# Engineering a nanobody against a Saprospiraceae toxin

The target is a toxin from Saprospiraceae.

Target sequence: MRFTFEISKLALNDLDEIWKYTAQQWSKQQANKYYKEIFQLINEICNNSELGKSIDEVKNGHRRINVKSHMIVYKIVNEKIYIDRILHQKMDIEKHLIE

Starting nanobody sequence: EVQLLESGGGEVQPGGSLRLSCAASGFTISDDIMSWYRQAPGKQREWVSEILLLGRTYYAESVKGRFTISRDNAKNTLYLQMSSLRAEDTAVYYCAKLGDDSDDPDAYHWGQGTLVTVKP

Structure prediction before any mutation:
Amino acid sequence: MRFTFEISKLALNDLDEIWKYTAQQWSKQQANKYYKEIFQLINEICNNSELGKSIDEVKNGHRRINVKSHMIVYKIVNEKIYIDRILHQKMDIEKHLIE
Amino acid sequence: EVQLLESGGGEVQPGGSLRLSCAASGFTISDDIMSWYRQAPGKQREWVSEILLLGRTYYAESVKGRFTISRDNAKNTLYLQMSSLRAEDTAVYYCAKLGDDSDDPDAYHWGQGTLVTVKP
């Protein structure tokens, strides 16, 4: 069964920063490609909500999955996927999720 | 098959307005990132504006504040509302999307273009 998704305000801002950085460092073409890849993975999570690795030890009920140099941090509530953050994989998840 | 068809170009006086349309078929525009480009005679094609999957928009500095990109998902149509037009805006305008073709994953799909002429 396919779930729906919702993207948090913080994750929307994360996406904006990823697009801007990628466009500035490489090209708008690469930024669009990477942006689409992130959404492709979000759709895969909606088709298999437990695709990401559990991170309950950091924040209860949360999962993470990598896409290139970033990770999508999400949770599942009532057959809906909530995308909490999209962070660079070198970031400290605990510091950025406590907010 | 992906097809993009621009329309709405024409001649306009400086300071005037035009609304360009791009009718899309073969895909759903709300599922993709859509772009406007333009090419003046003898120049390279340049990026003008972009609308992302969730509606976030970006603009080239030269058009910021004067052009607005939008889409109508029910009509599967992309728009570029142009105002305060200047002579340097004279160009053929193209809508575009990045292709999903595995044979050439960096290729854009382009329309045929619509000519905008801003008279002196």

Every structure and every change in binding described here comes from prediction, not from measurement.

## The loops around target Y35 and K36

The first mutant of the nanobody is I33D+D100P, and its predicted affinity is far lower than that of the starting sequence. Originally, I33 in CDR1 rests against target N32, Y35 and K36, while D100 in CDR3 forms a salt bridge with the same lysine. The mutant cannot be placed reliably on the target, so its contacts are unknown. Putting a charge in a packed position and removing a salt bridge could both be costly. The starting design remains the parent sequence.

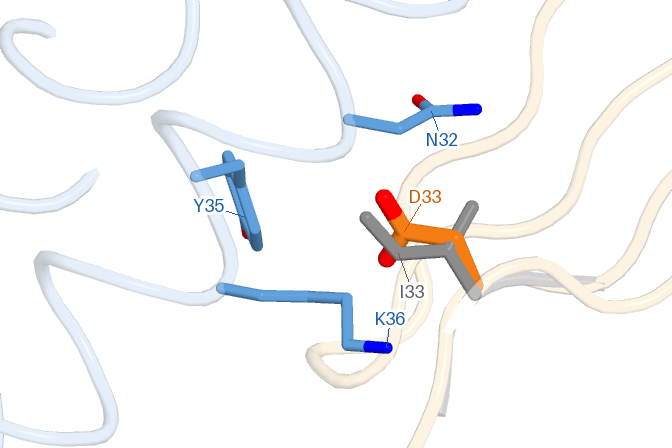
I33D overlaid on the parent's pose near target N32, Y35 and K36, with the old side chain in gray, the new one in orange and target residues in blue. In every panel, a dashed line is a polar contact in that particular model; a bond that most other predictions lack is treated as absent in the text.

D32E+L53P has a large positive predicted effect and becomes the parent sequence. In CDR1, E32 keeps the salt bridge to target K36 with a longer side chain. In CDR2, P53 lies against target Y35 and F39, as leucine did. The neighboring L54 gains contact with target F5 and a backbone hydrogen bond to Y35, although binder L52, L58's predecessor is not involved in any gain: L52, Y58 and L98 lose contact with target W19, K20 and K33, respectively. Proline restricts the backbone and may hold CDR2 in a shape that seats L54 better, but the two substitutions are not tested separately.

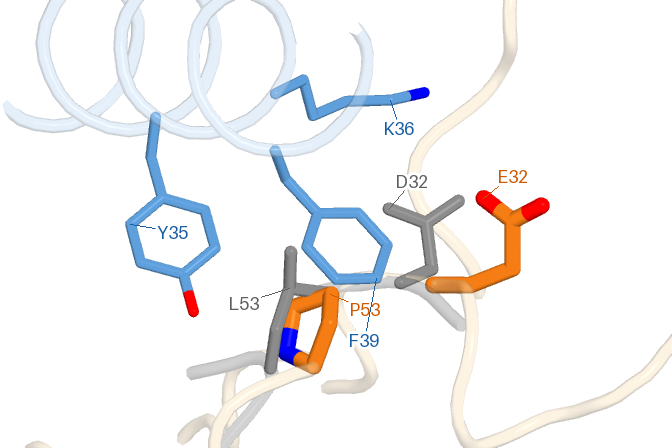
L53P and D32E with target Y35, K36 and F39.

## CDR2 and the target helices

With E50H+Y58L, predicted affinity falls far below that of the parent sequence. In the parent, E50 hydrogen bonds to target N32, and Y58 hydrogen bonds to target D16 while touching W19. No dependable model of the new complex emerges. Leucine has neither the hydroxyl nor the ring of tyrosine, and histidine may not reproduce the hydrogen bond of glutamate. Both substitutions are discarded.

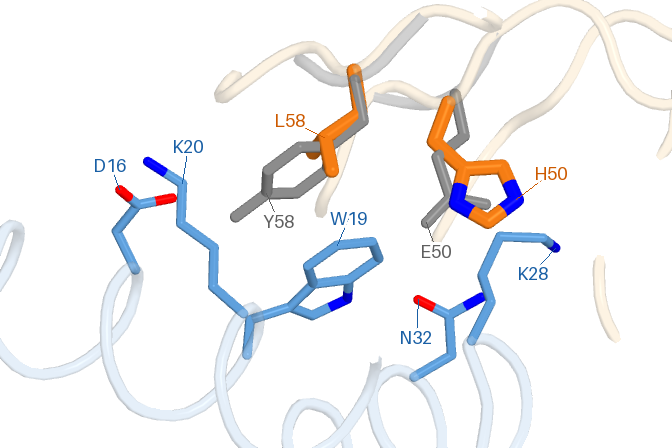
Y58L and E50H overlaid on the parent's pose, with target D16, W19, K20, K28 and N32.

I33Y+L52S+L54M is predicted to destabilize the complex greatly and is not kept. It replaces branched hydrophobic side chains that meet the target: I33 at N32, L52 at Y35, and L54 at F5 and F39. The mutant's binding mode is uncertain. A bulkier tyrosine, a small polar serine and a more flexible methionine could each disturb that fit.

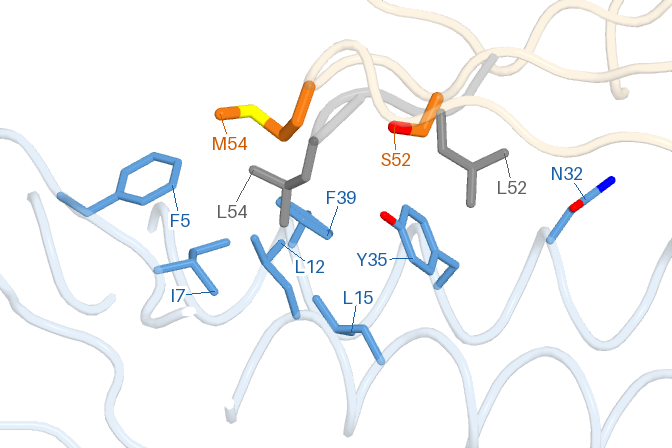
L54M and L52S among target F5, I7, L12, L15, N32, Y35 and F39.

The mutant E50Y+L52V+Y58M is far inferior by the score, so the parent sequence stands. Its position on the target is also unresolved. Methionine cannot replace the hydrogen bond from binder Y58 to target D16, valine has less reach toward target Y35, and tyrosine puts a large ring where E50 meets target N32. Any of these might explain the decline.

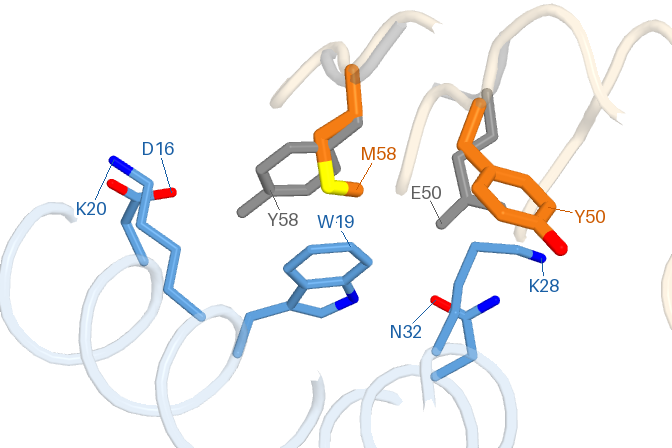
E50Y and Y58M overlaid on the parent's pose, with target D16, W19, K20, K28 and N32.

For L52A+Y58H, the predicted effect is strongly negative, and the pair is rejected. Here the contacts can be compared directly. Binder A52 still touches target Y35, but offers only a methyl group in place of leucine's larger surface. Binder H58 stays against target W19 and loses the hydrogen bond to D16. This mutant alone cannot show which change matters more.

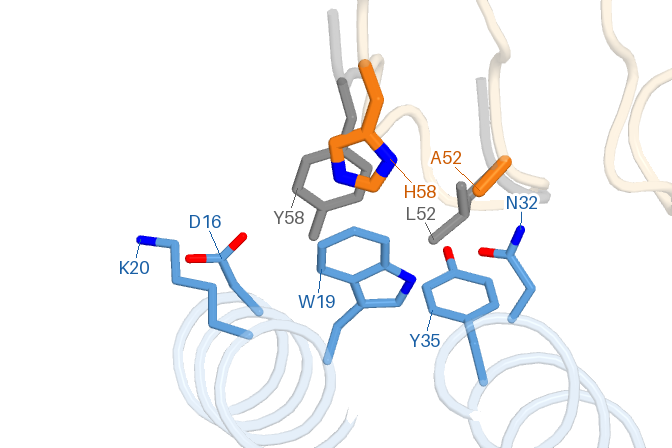
Y58H and L52A with target D16, W19, K20, N32 and Y35.

## CDR3 and the surface around target N32

Y58H+L98F+A107D has higher predicted affinity and becomes the parent sequence. In CDR3, L98 contacts target N32, whereas F98 extends across N32, K33 and K36. A broad ring can suit such a surface because lysine has a long hydrocarbon stem beneath its charge. Binder position 107 makes no consistent target contact as either residue, and H58 again keeps target W19 while giving up the bond to D16.

The contacts make L98F the likeliest source of the gain, though it is not isolated. Since Y58H is tolerated here, L52A also becomes the more probable cause of the preceding loss.

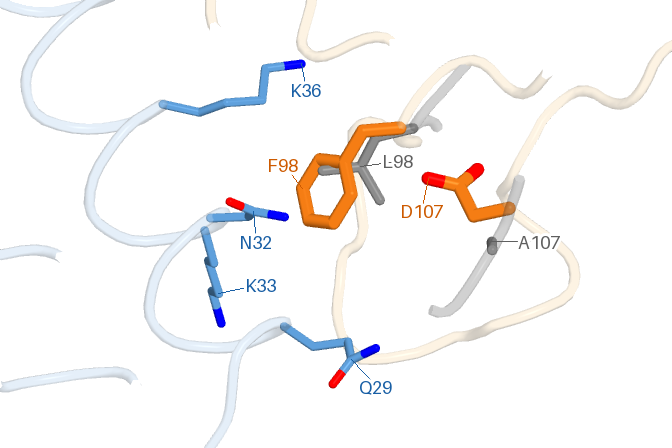
L98F and A107D with target Q29, N32, K33 and K36.

I33W+E50H+L54F gives much lower predicted affinity and is dropped. In the current parent, I33 lies against target N32 and K36, and E50 pairs with target K28 as well as bonding to N32. Binder L54 nestles among target F5, L12, Y35 and F39. The mutant has no trustworthy placement. The larger rings at positions 33 and 54 may crowd their sites, and a mostly neutral histidine is a poor replacement in a salt bridge.

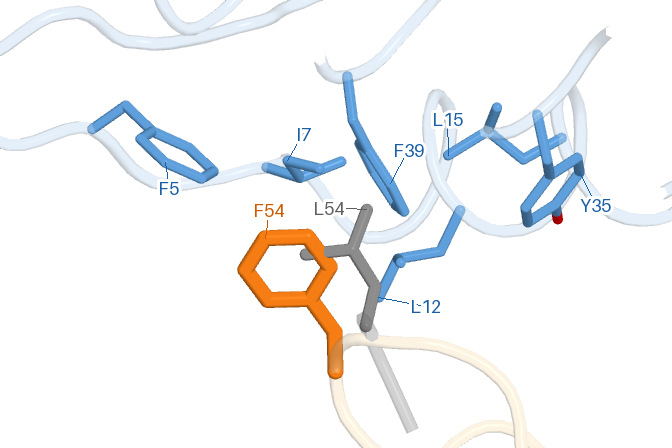
L54F among target F5, I7, L12, L15, Y35 and F39.

The combination E50A+L54W+F98R is predicted to be strongly destabilizing, leaving the parent sequence unchanged. With its bound arrangement in doubt, only the old contacts offer clues. Alanine removes the carboxylate that engages target K28 and N32. Tryptophan may be too large for the leucine's site by target F5 and F39, and arginine brings a positive charge toward target K33 and K36.

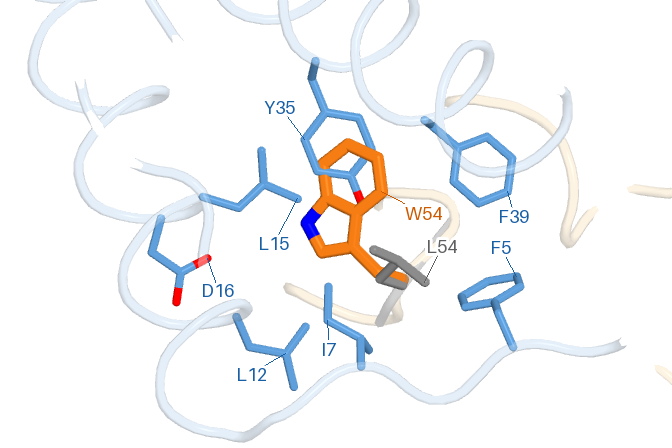
L54W overlaid on the parent's pose, with target F5, I7, L12, L15, D16, Y35 and F39.

E32K+I33Q+L52Y is markedly inferior by the score and is set aside. The prediction does not settle on a binding mode. Reversing the charge at binder position 32 would turn attraction to target K36 into repulsion. In addition, glutamine makes the contact with target N32 and K36 more polar, and tyrosine needs more room than L52 beside target Y35. The penalty cannot be divided among them.

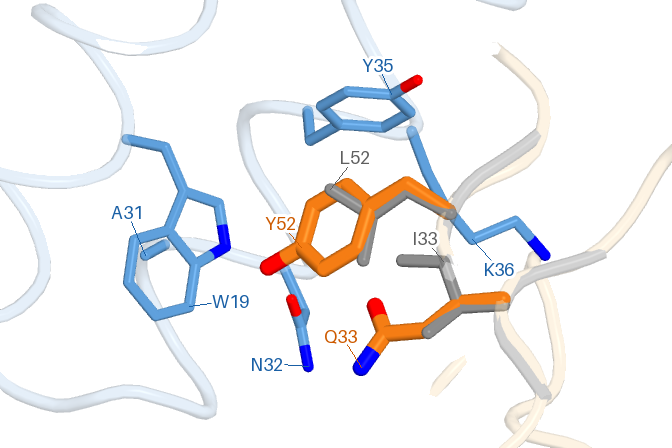
L52Y and I33Q overlaid on the parent's pose, with target W19, A31, N32, Y35 and K36.

## The flanks of the interface

H58V+S102W lowers predicted affinity and is not carried forward. In CDR3, S102 has no lasting contact with the target, but W102 reaches target K33, E37 and Q40 and makes a backbone hydrogen bond to K33. Binder V58 still touches target W19, which binder R56 now meets too, while L54 loses its packing against target Y35. The contacts do not clearly explain the result. Losing the ring at position 58 and loosening L54 may outweigh the added surface.

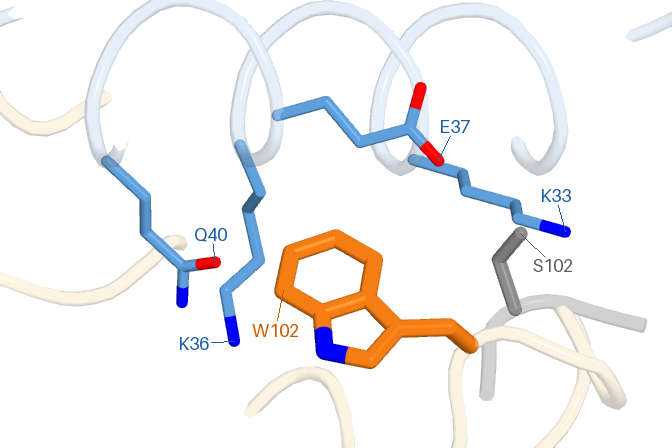
S102W with target K33, K36, E37 and Q40, the parent overlaid on the mutant's pose.

The predicted effect of I33T+R56Y+H58A is large and negative, so the parent sequence is retained. The new contacts cannot be assigned with confidence. Tyrosine cannot preserve the salt bridge from binder R56 to target D16, and alanine removes the ring beside target W19. Threonine also offers less hydrophobic surface to target N32 and K36, so several sites probably weaken together.

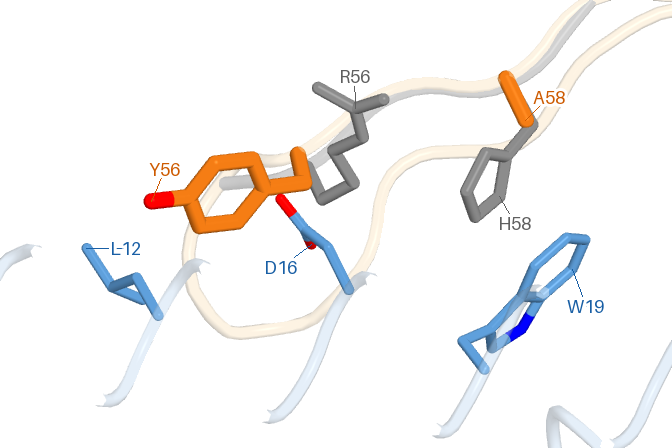
R56Y and H58A overlaid on the parent's pose, with target L12, D16 and W19.

E50W+G99D is predicted to destabilize the complex severely and is discarded. No reliable bound structure is obtained. Tryptophan replaces the charged partner of target K28 and N32 with a bulky ring. Binder G99 only grazes target K36, and although an aspartate might attract that lysine, it could also restrict the shape of CDR3. Mutants carrying histidine, tyrosine, alanine or tryptophan at position 50 all fare badly, which suggests that the carboxylate matters, though each also carries other substitutions.

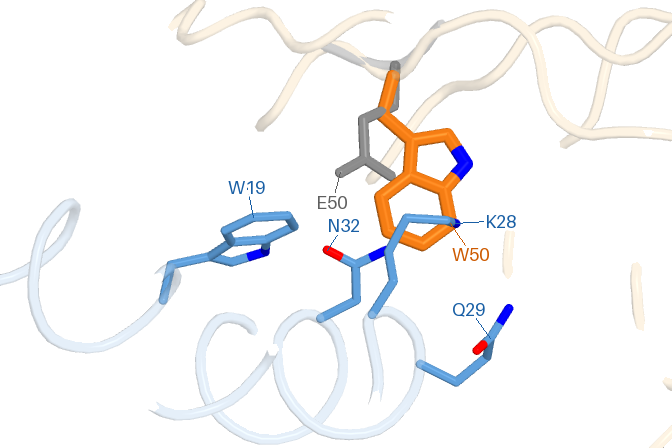
E50W overlaid on the parent's pose, with target W19, K28, Q29 and N32.

## The hydrophobic patch around target F39 and L12

For D31F+L54R, predicted affinity is far lower, and the parent sequence stays. D31 in CDR1 makes only glancing contact with target F39, while binder L54 sits among target F5, L12, Y35 and F39. The mutant's orientation is uncertain. Placing a charged arginine in these nonpolar surroundings is a plausible cause, and it could mask any effect of phenylalanine at position 31.

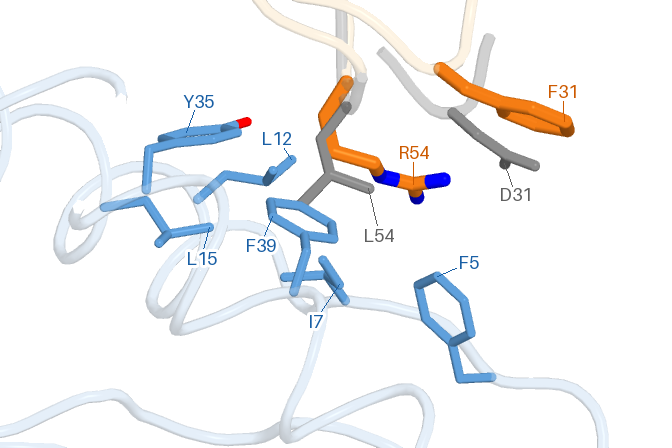
L54R and D31F with target F5, I7, L12, L15, Y35 and F39.

D31L+R56H is predicted to stabilize the complex and becomes the parent sequence. Binder L31 settles against target F39, giving that ring a hydrophobic neighbor in place of a carboxylate. Binder H56 gives up arginine's salt bridge to target D16 but fits against L12, L15, D16 and Y35. It also hydrogen bonds to target Y35 and the backbone of L12.

Nearby, binder H58 gains a hydrogen bond to target D16, while L54 loses its packing against Y35. A compact polar ring appears well suited to this mixture of hydrophobic surface and hydrogen bonding groups. Both substitutions add contacts, so either or both may supply the gain.

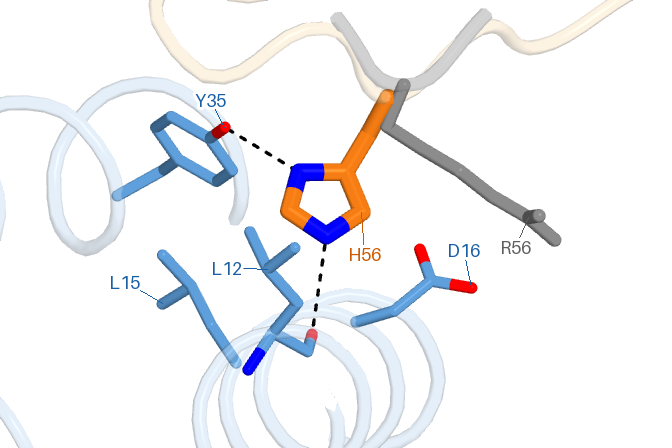
R56H with target L12, L15, D16 and Y35.

L54P+Y108W is far inferior by the score and is rejected. In the parent, L54 touches target F5 and F39 and makes a backbone hydrogen bond to Y35, whereas Y108 in CDR3 only brushes target Q29. The mutant cannot be positioned with certainty. Proline has less reach than leucine, lacks an amide hydrogen and would directly follow P53, so distortion of CDR2 seems likely. A contribution from Y108W cannot be excluded.

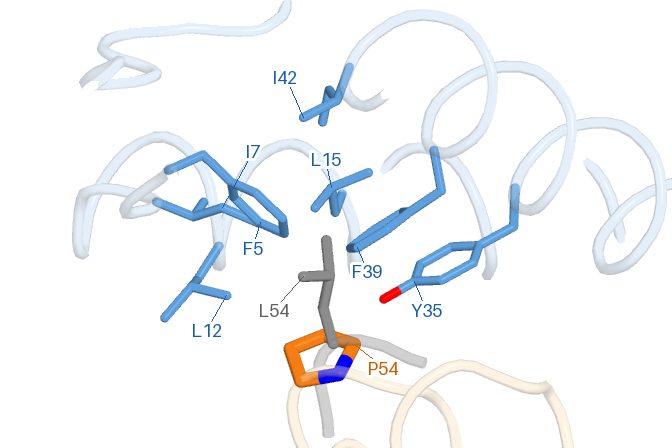
L54P among target F5, I7, L12, L15, Y35, F39 and I42.

## The interface as a whole

The best design carries D31L+D32E+L53P+R56H+Y58H+L98F+A107D. Its predicted affinity is far higher than that of the starting nanobody, and its interface is modelled with confidence.

Final nanobody sequence: EVQLLESGGGEVQPGGSLRLSCAASGFTISLEIMSWYRQAPGKQREWVSEILPLGHTHYAESVKGRFTISRDNAKNTLYLQMSSLRAEDTAVYYCAKFGDDSDDPDDYHWGQGTLVTVKP

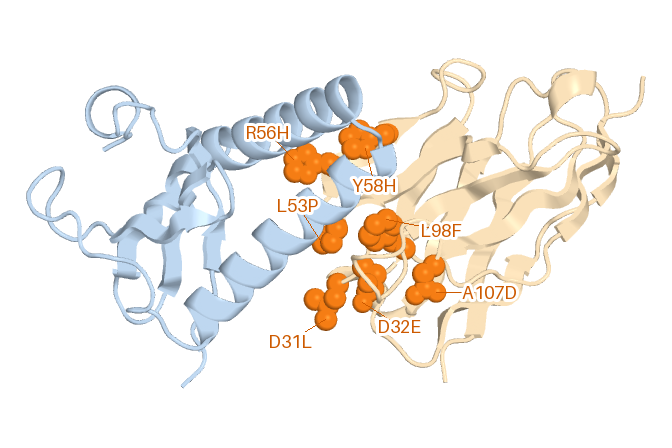
The final complex, with the target in pale blue, the binder in pale orange and side chains that differ from the start as orange spheres.

The predictions favor a binder that covers target F5, Y35 and F39 with hydrophobic side chains of moderate size, here L31, L52, P53 and L54, and keeps the backbone hydrogen bond from position 54 to Y35. Along the target helix bearing L12, D16 and W19, they favor rings that can also hydrogen bond: histidine at binder position 56, and histidine or tyrosine at 58.

On the lysine-rich part of the target, the preferred binder supplies acidic side chains, E32 for target K36 and E50 for target N32 and, in some models, K28. Alongside them, binder I33 and F98 provide branched and aromatic surfaces against target N32 and the neighboring lysines.

The predictions disfavor mutants that remove the acid at binder position 50, put positive charge at 32, 54 or 98, or exchange I33, L52 or L54 for side chains of different shape or polarity. Extra contact from CDR3 does not by itself ensure higher predicted affinity. Because every mutant combines substitutions, these preferences for individual positions remain inferences.